# Designing a minibinder against heme oxygenase

Heme oxygenase breaks down heme, a greasy ring with charged appendages, and the site it offers a binder is similarly mixed. Aromatic and aliphatic side chains lie among acids and lysines, so a binder has to cover oily surface without stranding polar groups away from water.

The target is a heme oxygenase from Flavobacteriales: MLSEYLKRNTAEYHDAAEKLFNSEKIFNKTFTLEDYKKIIVTNYFMLLNSEDKIFNSLSSIYERKLQLIERKKLFLIEMDLESLSVKQTIPSYDIEFDNENEALGALYVIEGSTLGGNVIAKQLSKTEGFENITFNFFGCYQENTGSMWKTFKEVLDTNVEEENYNEVLSGAKKLYTFLLNLN

The starting design is a 64-residue helical minibinder: SALEVLERFRRVAEKNPDFLEVFERYLNKVGTRILANVVNEQVGEDATEEEFELLLEALGHLPY

Predicted structure:
Amino acid sequence: MLSEYLKRNTAEYHDAAEKLFNSEKIFNKTFTLEDYKKIIVTNYFMLLNSEDKIFNSLSSIYERKLQLIERKKLFLIEMDLESLSVKQTIPSYDIEFDNENEALGALYVIEGSTLGGNVIAKQLSKTEGFENITFNFFGCYQENTGSMWKTFKEVLDTNVEEENYNEVLSGAKKLYTFLLNLN
Amino acid sequence: SALEVLERFRRVAEKNPDFLEVFERYLNKVGTRILANVVNEQVGEDATEEEFELLLEALGHLPY
Repeated sequence: MLSEYLKRNTAEYHDAAEKLFNSEKIFNKTFTLEDYKKIIVTNYFMLLNSEDKIFNSLSSIYERKLQLIERKKLFLIEMDLESLSVKQTIPSYDIEFDNENEALGALYVIEGSTLGGNVIAKQLSKTEGFENITFNFFGCYQENTGSMWKTFKEVLDTNVEEENYNEVLSGAKKLYTFLLNLN
Repeated sequence: SALEVLERFRRVAEKNPDFLEVFERYLNKVGTRILANVVNEQVGEDATEEEFELLLEALGHLPY
């Protein structure tokens, strides 16, 4: 299964991101607003530099199967930045995807981050200092988080030939590397 | 109780090696009491097996 292949082969990148963002602090409720701003800013630059390139690389078949319009998130994270009163300088990093399979791999990283982000939003909503925070990015799917992730995995697992798994993995690795280099 | 919820969560995780790895990793990170409270806060005492599985998957995809 492509989704299992991606999870196993990106685990090291996920571990690096976990350390970078101090994710343990979310569960013991010591996560601060500054910790949160770091995650949001990093994901903002990721989306700003990649979302349109990913979506423009995907064919109309994927547009329908994945409901791509409903998966756009840049405007949501911009709302979060505005409410946090964060000002940002755009980094000079470039990212490019060579084909549709790499774009799917990059989208896997984005969709996975909002799956985990829903857990984060629920925990932070019960954390002191977060009483007035709206989670537009991490809460983007609300009660539909499970179904949106299941649909995404099913499309990956049924529409990509095994010979192309490495191209999908390459796109996922490109986006993770981009995200980790922003810090 | 939160401990009973955690035991049910563990039983679901034991059905899949990848889920068990996630369960044990977070148990080691935060300990029994915190993990029990987190699981109960996320899915509740009446959680279905599917809800536990989704939580295990989400914990493996924290952003992170």

Every structure here, and every verdict on binding, is computed rather than measured. Each candidate adds mutations to the running best, initially the starting design, and is compared with it.

1. What's the verdict on E57F+A58D+H61F? Unfavourable: predicted binding weakens. In helix 4, Phe57 still touches target Trp149 but loses the glutamate's hydrogen bond to it and salt bridge to target Lys153. In the terminal loop, Phe61 gives up target Tyr108 and Gly112. Asp58 puts a charge against the target's oily Val119, a plausible cost, though no mutation is tested alone.

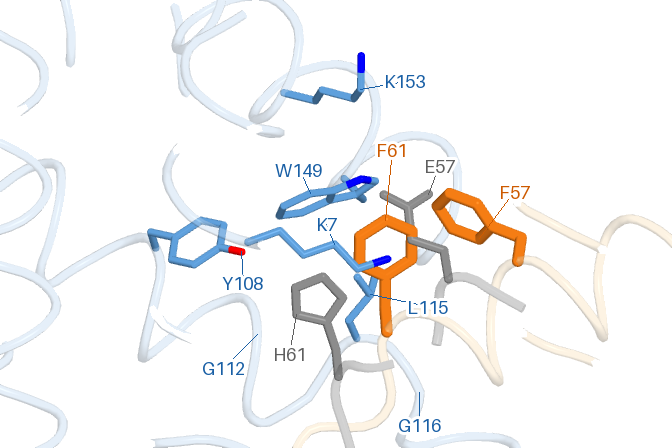
H61F and E57F, with old side chains in gray, new ones in orange, and target residues including Tyr108, Trp149 and Lys153 in blue. Dashes in these pictures mark polar contacts in a single prediction; the text goes by what most predictions agree on, which may be fewer bonds.

2. Would V30S+E41R+Q42R+L62V loosen or tighten the binder's grip? Loosen it greatly, by prediction. Beforehand, the loop's Leu62 nestles against target Phe27, Val119 and Ile120, and Glu41 in helix 3 pairs with target Lys29. The shorter valine may not fill that space, but the candidate cannot be placed reliably, so its contacts are unknown.

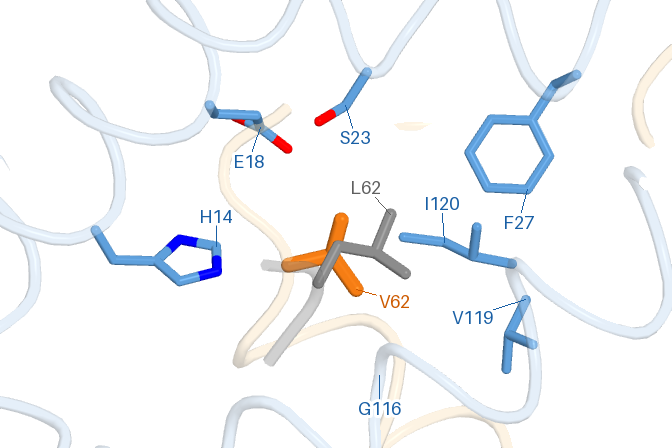
L62V, laid onto the earlier design's pose, with target Phe27, Val119 and Ile120.

3. Does D18N+R25H+Q42I+Y64R weaken or strengthen binding? Neither; predicted binding is steady. Helix 2 loses its salt bridges to target Arg8, Asp15 and, from binder position 25, Glu18. Ile42 moves to target Gln123, and Arg64 forms a backbone hydrogen bond with target His14. The lost bridges may be worth little, or the new contacts may compensate.

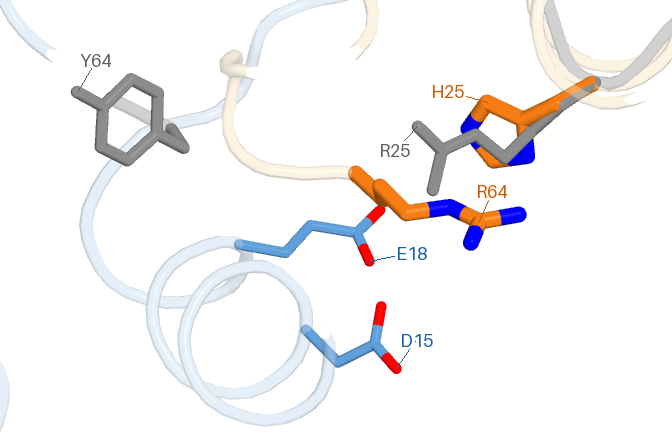
Y64R and R25H, with the old binder laid onto the new pose, beside target Asp15 and Glu18.

4. What's the verdict on E57R? Neutral, with computed binding about the same. Glu57 bonds to target Trp149 and Lys153, whereas arginine only grazes target Leu115. Those bonds appear dispensable, although new contacts in the binder's loop could offset their loss.

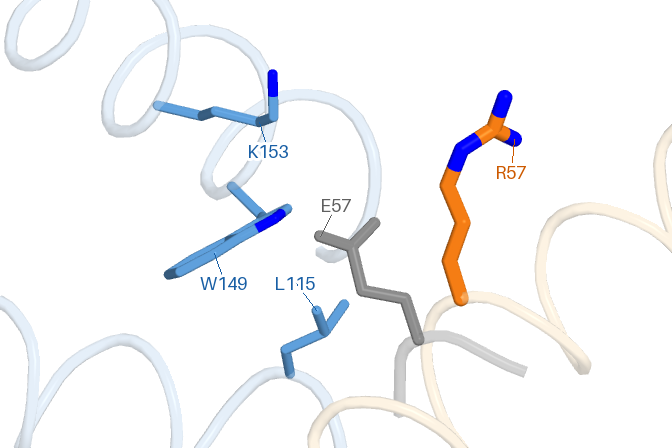
E57R beside target Leu115, Trp149 and Lys153.

5. Would E41K loosen or tighten the grip? Neither, in the model, so the starting design remains the running best. The salt bridge to target Lys29 goes, but Lys41 lies against target Gln123 and hydrogen-bonds to its backbone. Either charge seems able to find a partner here.

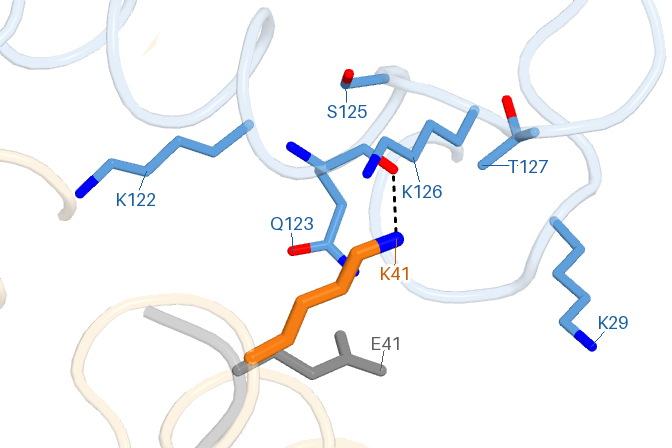
E41K beside target Lys29, Gln123 and Lys126.

6. Does L20Q weaken or strengthen binding? It strengthens predicted binding and becomes the running best. Neither leucine nor glutamine at this helix 2 position keeps contact with the target. Small shifts occur elsewhere, such as binder Tyr64 reaching target Ile39, but the contacts don't explain the gain.

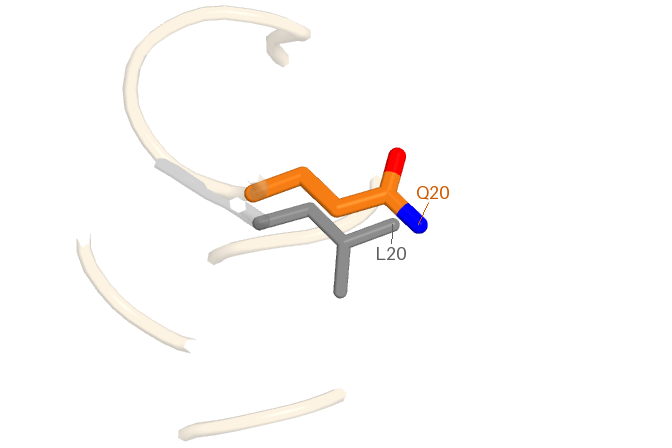
L20Q, with no target residue close enough to be drawn.

7. What's the verdict on R33E+N40F+P63F? Very favourable: predicted binding improves greatly, and all three mutations are carried forward. Positions 33 and 40 in helix 3 make no lasting contact before or after. Pro63 lies against target Ser113, Gly116 and Ile120, while Phe63 reaches a pocket lined by target Ala17, Phe21, Ile26, Ile39 and Ile120. Burying a large ring there is a likely explanation, though it isn't isolated.

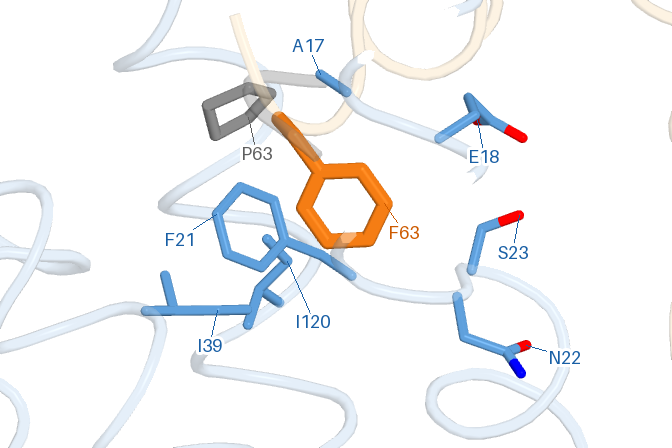
P63F among target Ala17, Phe21, Ile39 and Ile120.

8. Would L59E+L62K+Y64D loosen or tighten the grip? The modelled grip loosens sharply, and no trustworthy pose emerges. In the running best, Leu59 and Leu62 cover target Phe27, and Tyr64 rests against target Phe21, Tyr176 and Leu179. Charged replacements would probably pay heavily to shed water in such oily surroundings.

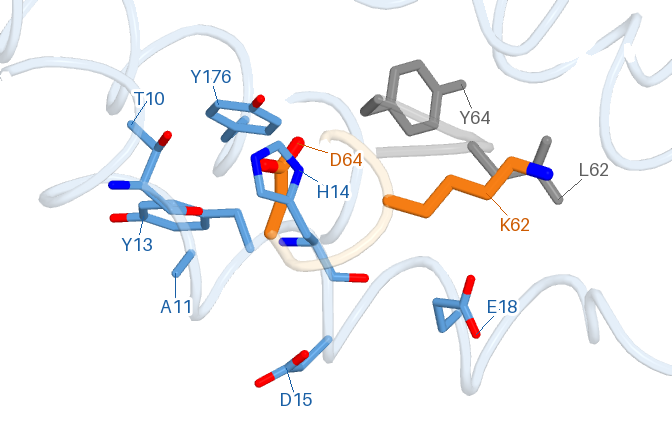
Y64D and L62K, laid onto the earlier design's pose, with target His14, Glu18 and Tyr176.

9. Does E7A+L27H+I34T weaken or strengthen binding? Neither; computed binding holds level, and the mutations aren't kept. Binder positions 7 and 27 have no settled target partner. In helix 3, Thr34 touches target Phe27 as isoleucine does, perhaps because it too is branched and carries a methyl group.

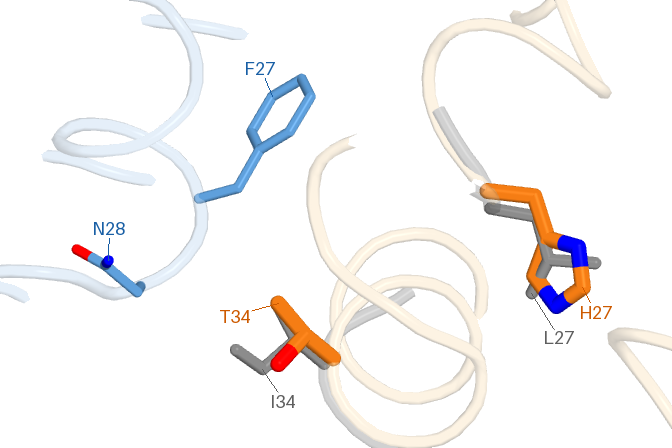
I34T and L27H with target Phe27 and Asn28.

10. What's the verdict on Y26F+Q42K+F63P? Unfavourable, with far weaker predicted binding. Phe26 lacks the hydroxyl that bonds to target Glu18, and Lys42 trades a hydrogen bond to target Val119 for one to target Asn118. Pro63 returns to its old patch, abandoning target Phe21 and Ile26. This mirrors candidate 7 and supports, without proving, the ring's importance.

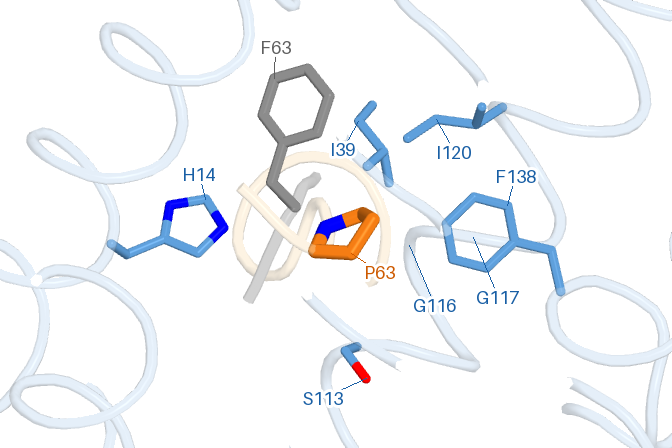
F63P with target Ile39, Ser113, Gly116 and Ile120.

11. Would L54E+E57D+L62P+Y64H loosen or tighten the grip? Loosen it greatly, the model says. Pro62 leaves the leucine's seat on target Phe27, Val119 and Ile120 for target His14 and Tyr176, and the binder shifts. New salt bridges, from Glu54 to target Lys153 and Asp57 to target Lys7, apparently cannot make up for the disturbed packing.

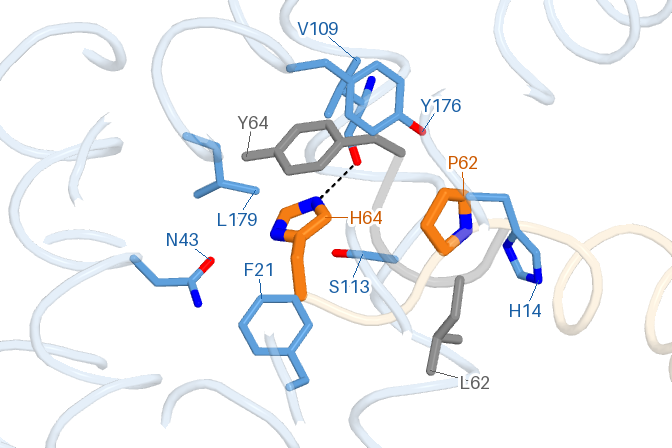
Y64H and L62P, with the old binder laid onto the new pose, near target His14, Asn43 and Tyr176.

12. Does K29N+V38N+H61Q weaken or strengthen binding? It weakens predicted binding. Binder Lys29, in helix 2, pairs with target Glu18 and hydrogen-bonds to target Ser23, and the short, neutral asparagine does neither. Asn38 gains hydrogen bonds but sets a polar group against target Phe27, while Gln61 loses target Gly112. Any of these could contribute.

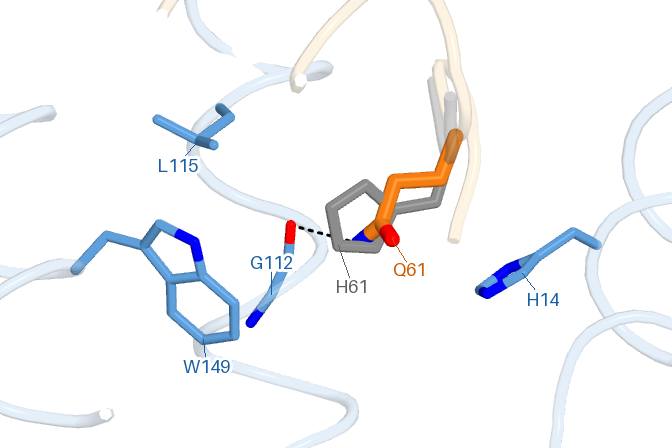
H61Q with target His14, Gly112, Leu115 and Trp149.

13. What's the verdict on L54A+E57N+A58G+F63M? Unfavourable: computed binding falls. Ala54 loses touch with target Leu115, Gly58 only brushes it, and Asn57 drops the salt bridge to target Lys153. Met63 keeps most of the ring's neighbours but misses target Asn22 and Ile26. Thinner packing is a likely cause, and glycine may also destabilize helix 4.

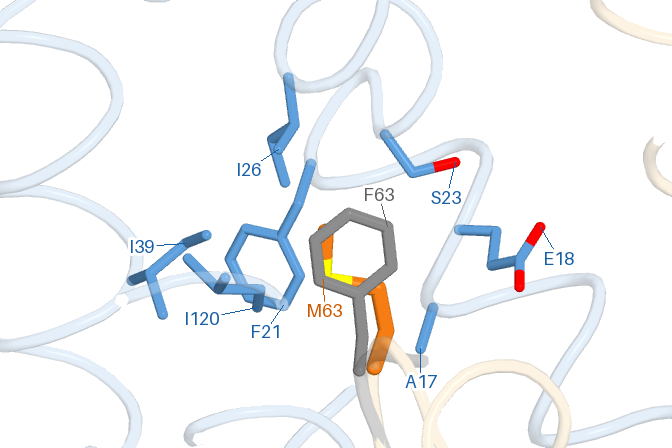
F63M among target Phe21, Ile26, Ile39 and Ile120.

14. Would R25Q+L62T+F63H loosen or tighten the grip? The predicted grip is far looser. Position 25 has no stable contact either way. Thr62 keeps target Phe27 and Ile120 but loses target Val119, and His63 leaves the pocket for target His14 and Glu18. Its new hydrogen bonds seem a poor exchange for buried hydrophobic surface.

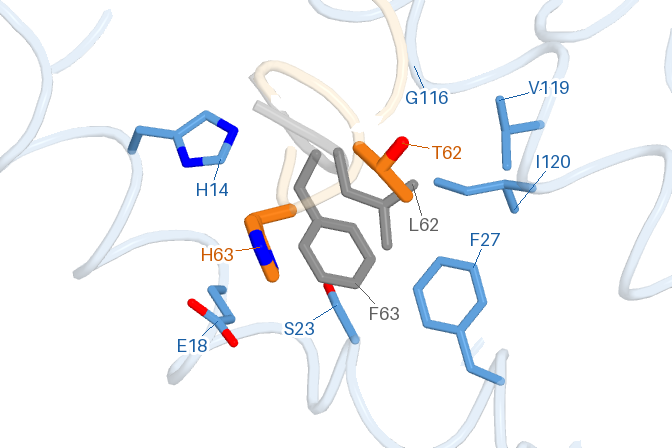
F63H and L62T with target His14, Glu18, Phe27 and Ile120.

15. Does F23Y+L27H+L56F+A58L weaken or strengthen binding? It strengthens modelled binding, and this candidate becomes the running best. Of the mutated positions, only 58 consistently meets the target: alanine touches target Leu115, while leucine spans target Leu115 and Val119. Fuller coverage of that oily patch may explain the gain, though the other mutations could act indirectly.

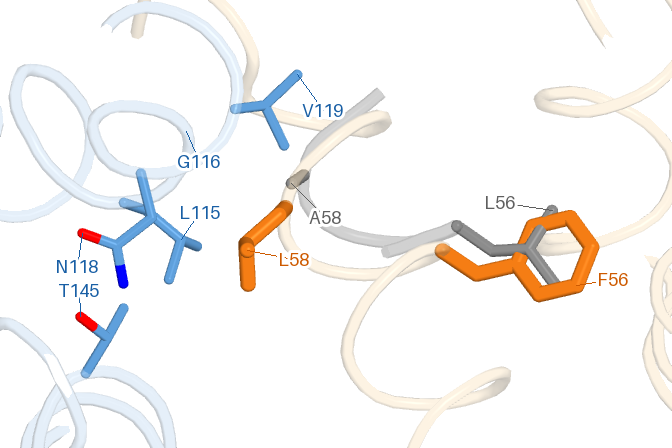
A58L and L56F with target Leu115, Asn118 and Val119.

16. What's the verdict on R25D? Unfavourable, with weaker binding expected. Arg25 only skims target Glu18, and aspartate finds no partner, but the neighbouring binder Tyr26 loses its hold on that glutamate. Since candidate 3 tolerates histidine here, repulsion between acids is a likelier cause than a need for arginine.

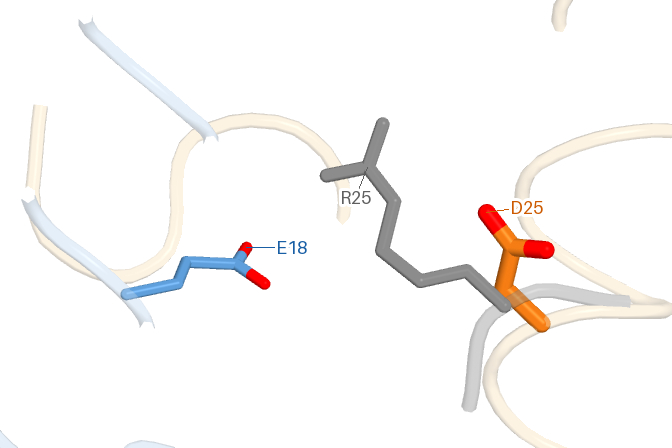
R25D beside target Glu18.

17. Would Y26K+I34A+L54S loosen or tighten the grip? Loosen it, by prediction. Lys26 replaces tyrosine's hydrogen bond to target Glu18 with a salt bridge and still touches target Phe27. However, Ala34 loses target Asn28, and Ser54 loses target Gly146. The reduced packing probably outweighs the new charge pair.

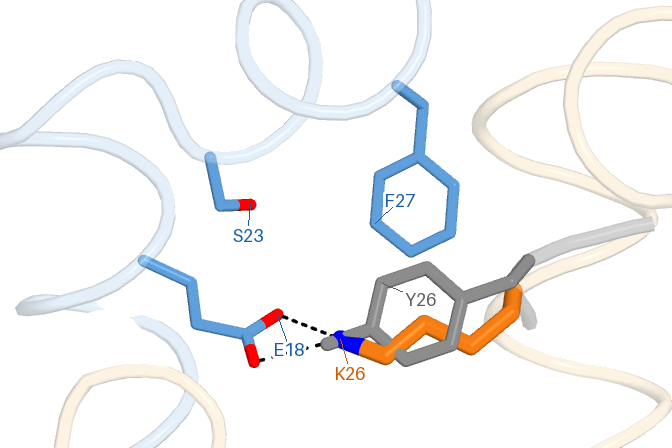
Y26K with target Glu18, Ser23 and Phe27.

The overall best is candidate 15, which carries L20Q+F23Y+L27H+R33E+N40F+L56F+A58L+P63F. It has a confidently modelled interface and is predicted to bind far better than the starting design.

Its sequence is: SALEVLERFRRVAEKNPDFQEVYERYHNKVGTEILANVVFEQVGEDATEEEFELLFELLGHLFY

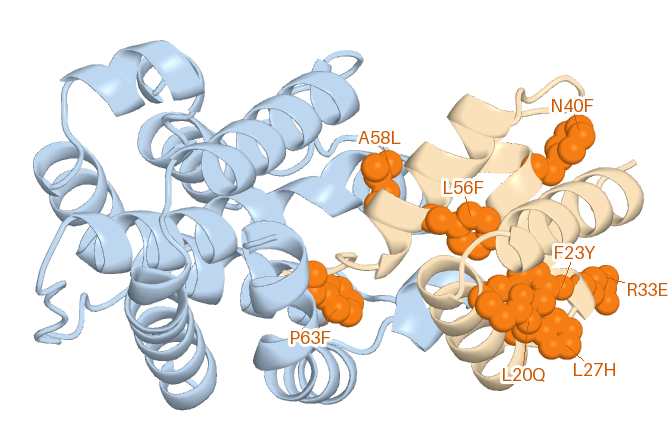
The whole final complex, with the target in pale blue, the binder in pale orange and side chains that differ from the start as orange spheres.

Against this target, the predictions chiefly favor a bulky, hydrophobic terminal loop. Phe63 fills the pocket around target Phe21, Ile26 and Ile39, Leu62 covers target Phe27, Val119 and Ile120, and Tyr64 combines ring packing with a hydrogen bond to target Asn43. Every candidate that replaces Leu62 or Phe63 fares worse, though always with other mutations aboard.

In the helices, the predictions favor leucine at 58 against target Leu115 and Val119, supported by Leu54 and Leu59. They also lean toward keeping the binder's Tyr26 and Lys29 as partners for target Glu18, and Val38 against target Phe27. Positions 41 and 57 each tolerate a charge reversal in the starting design, so their salt bridges look optional. The changes to avoid are an acid at 25, smaller side chains along the packing face of helix 4, and charged, polar or proline replacements at 62 and 63.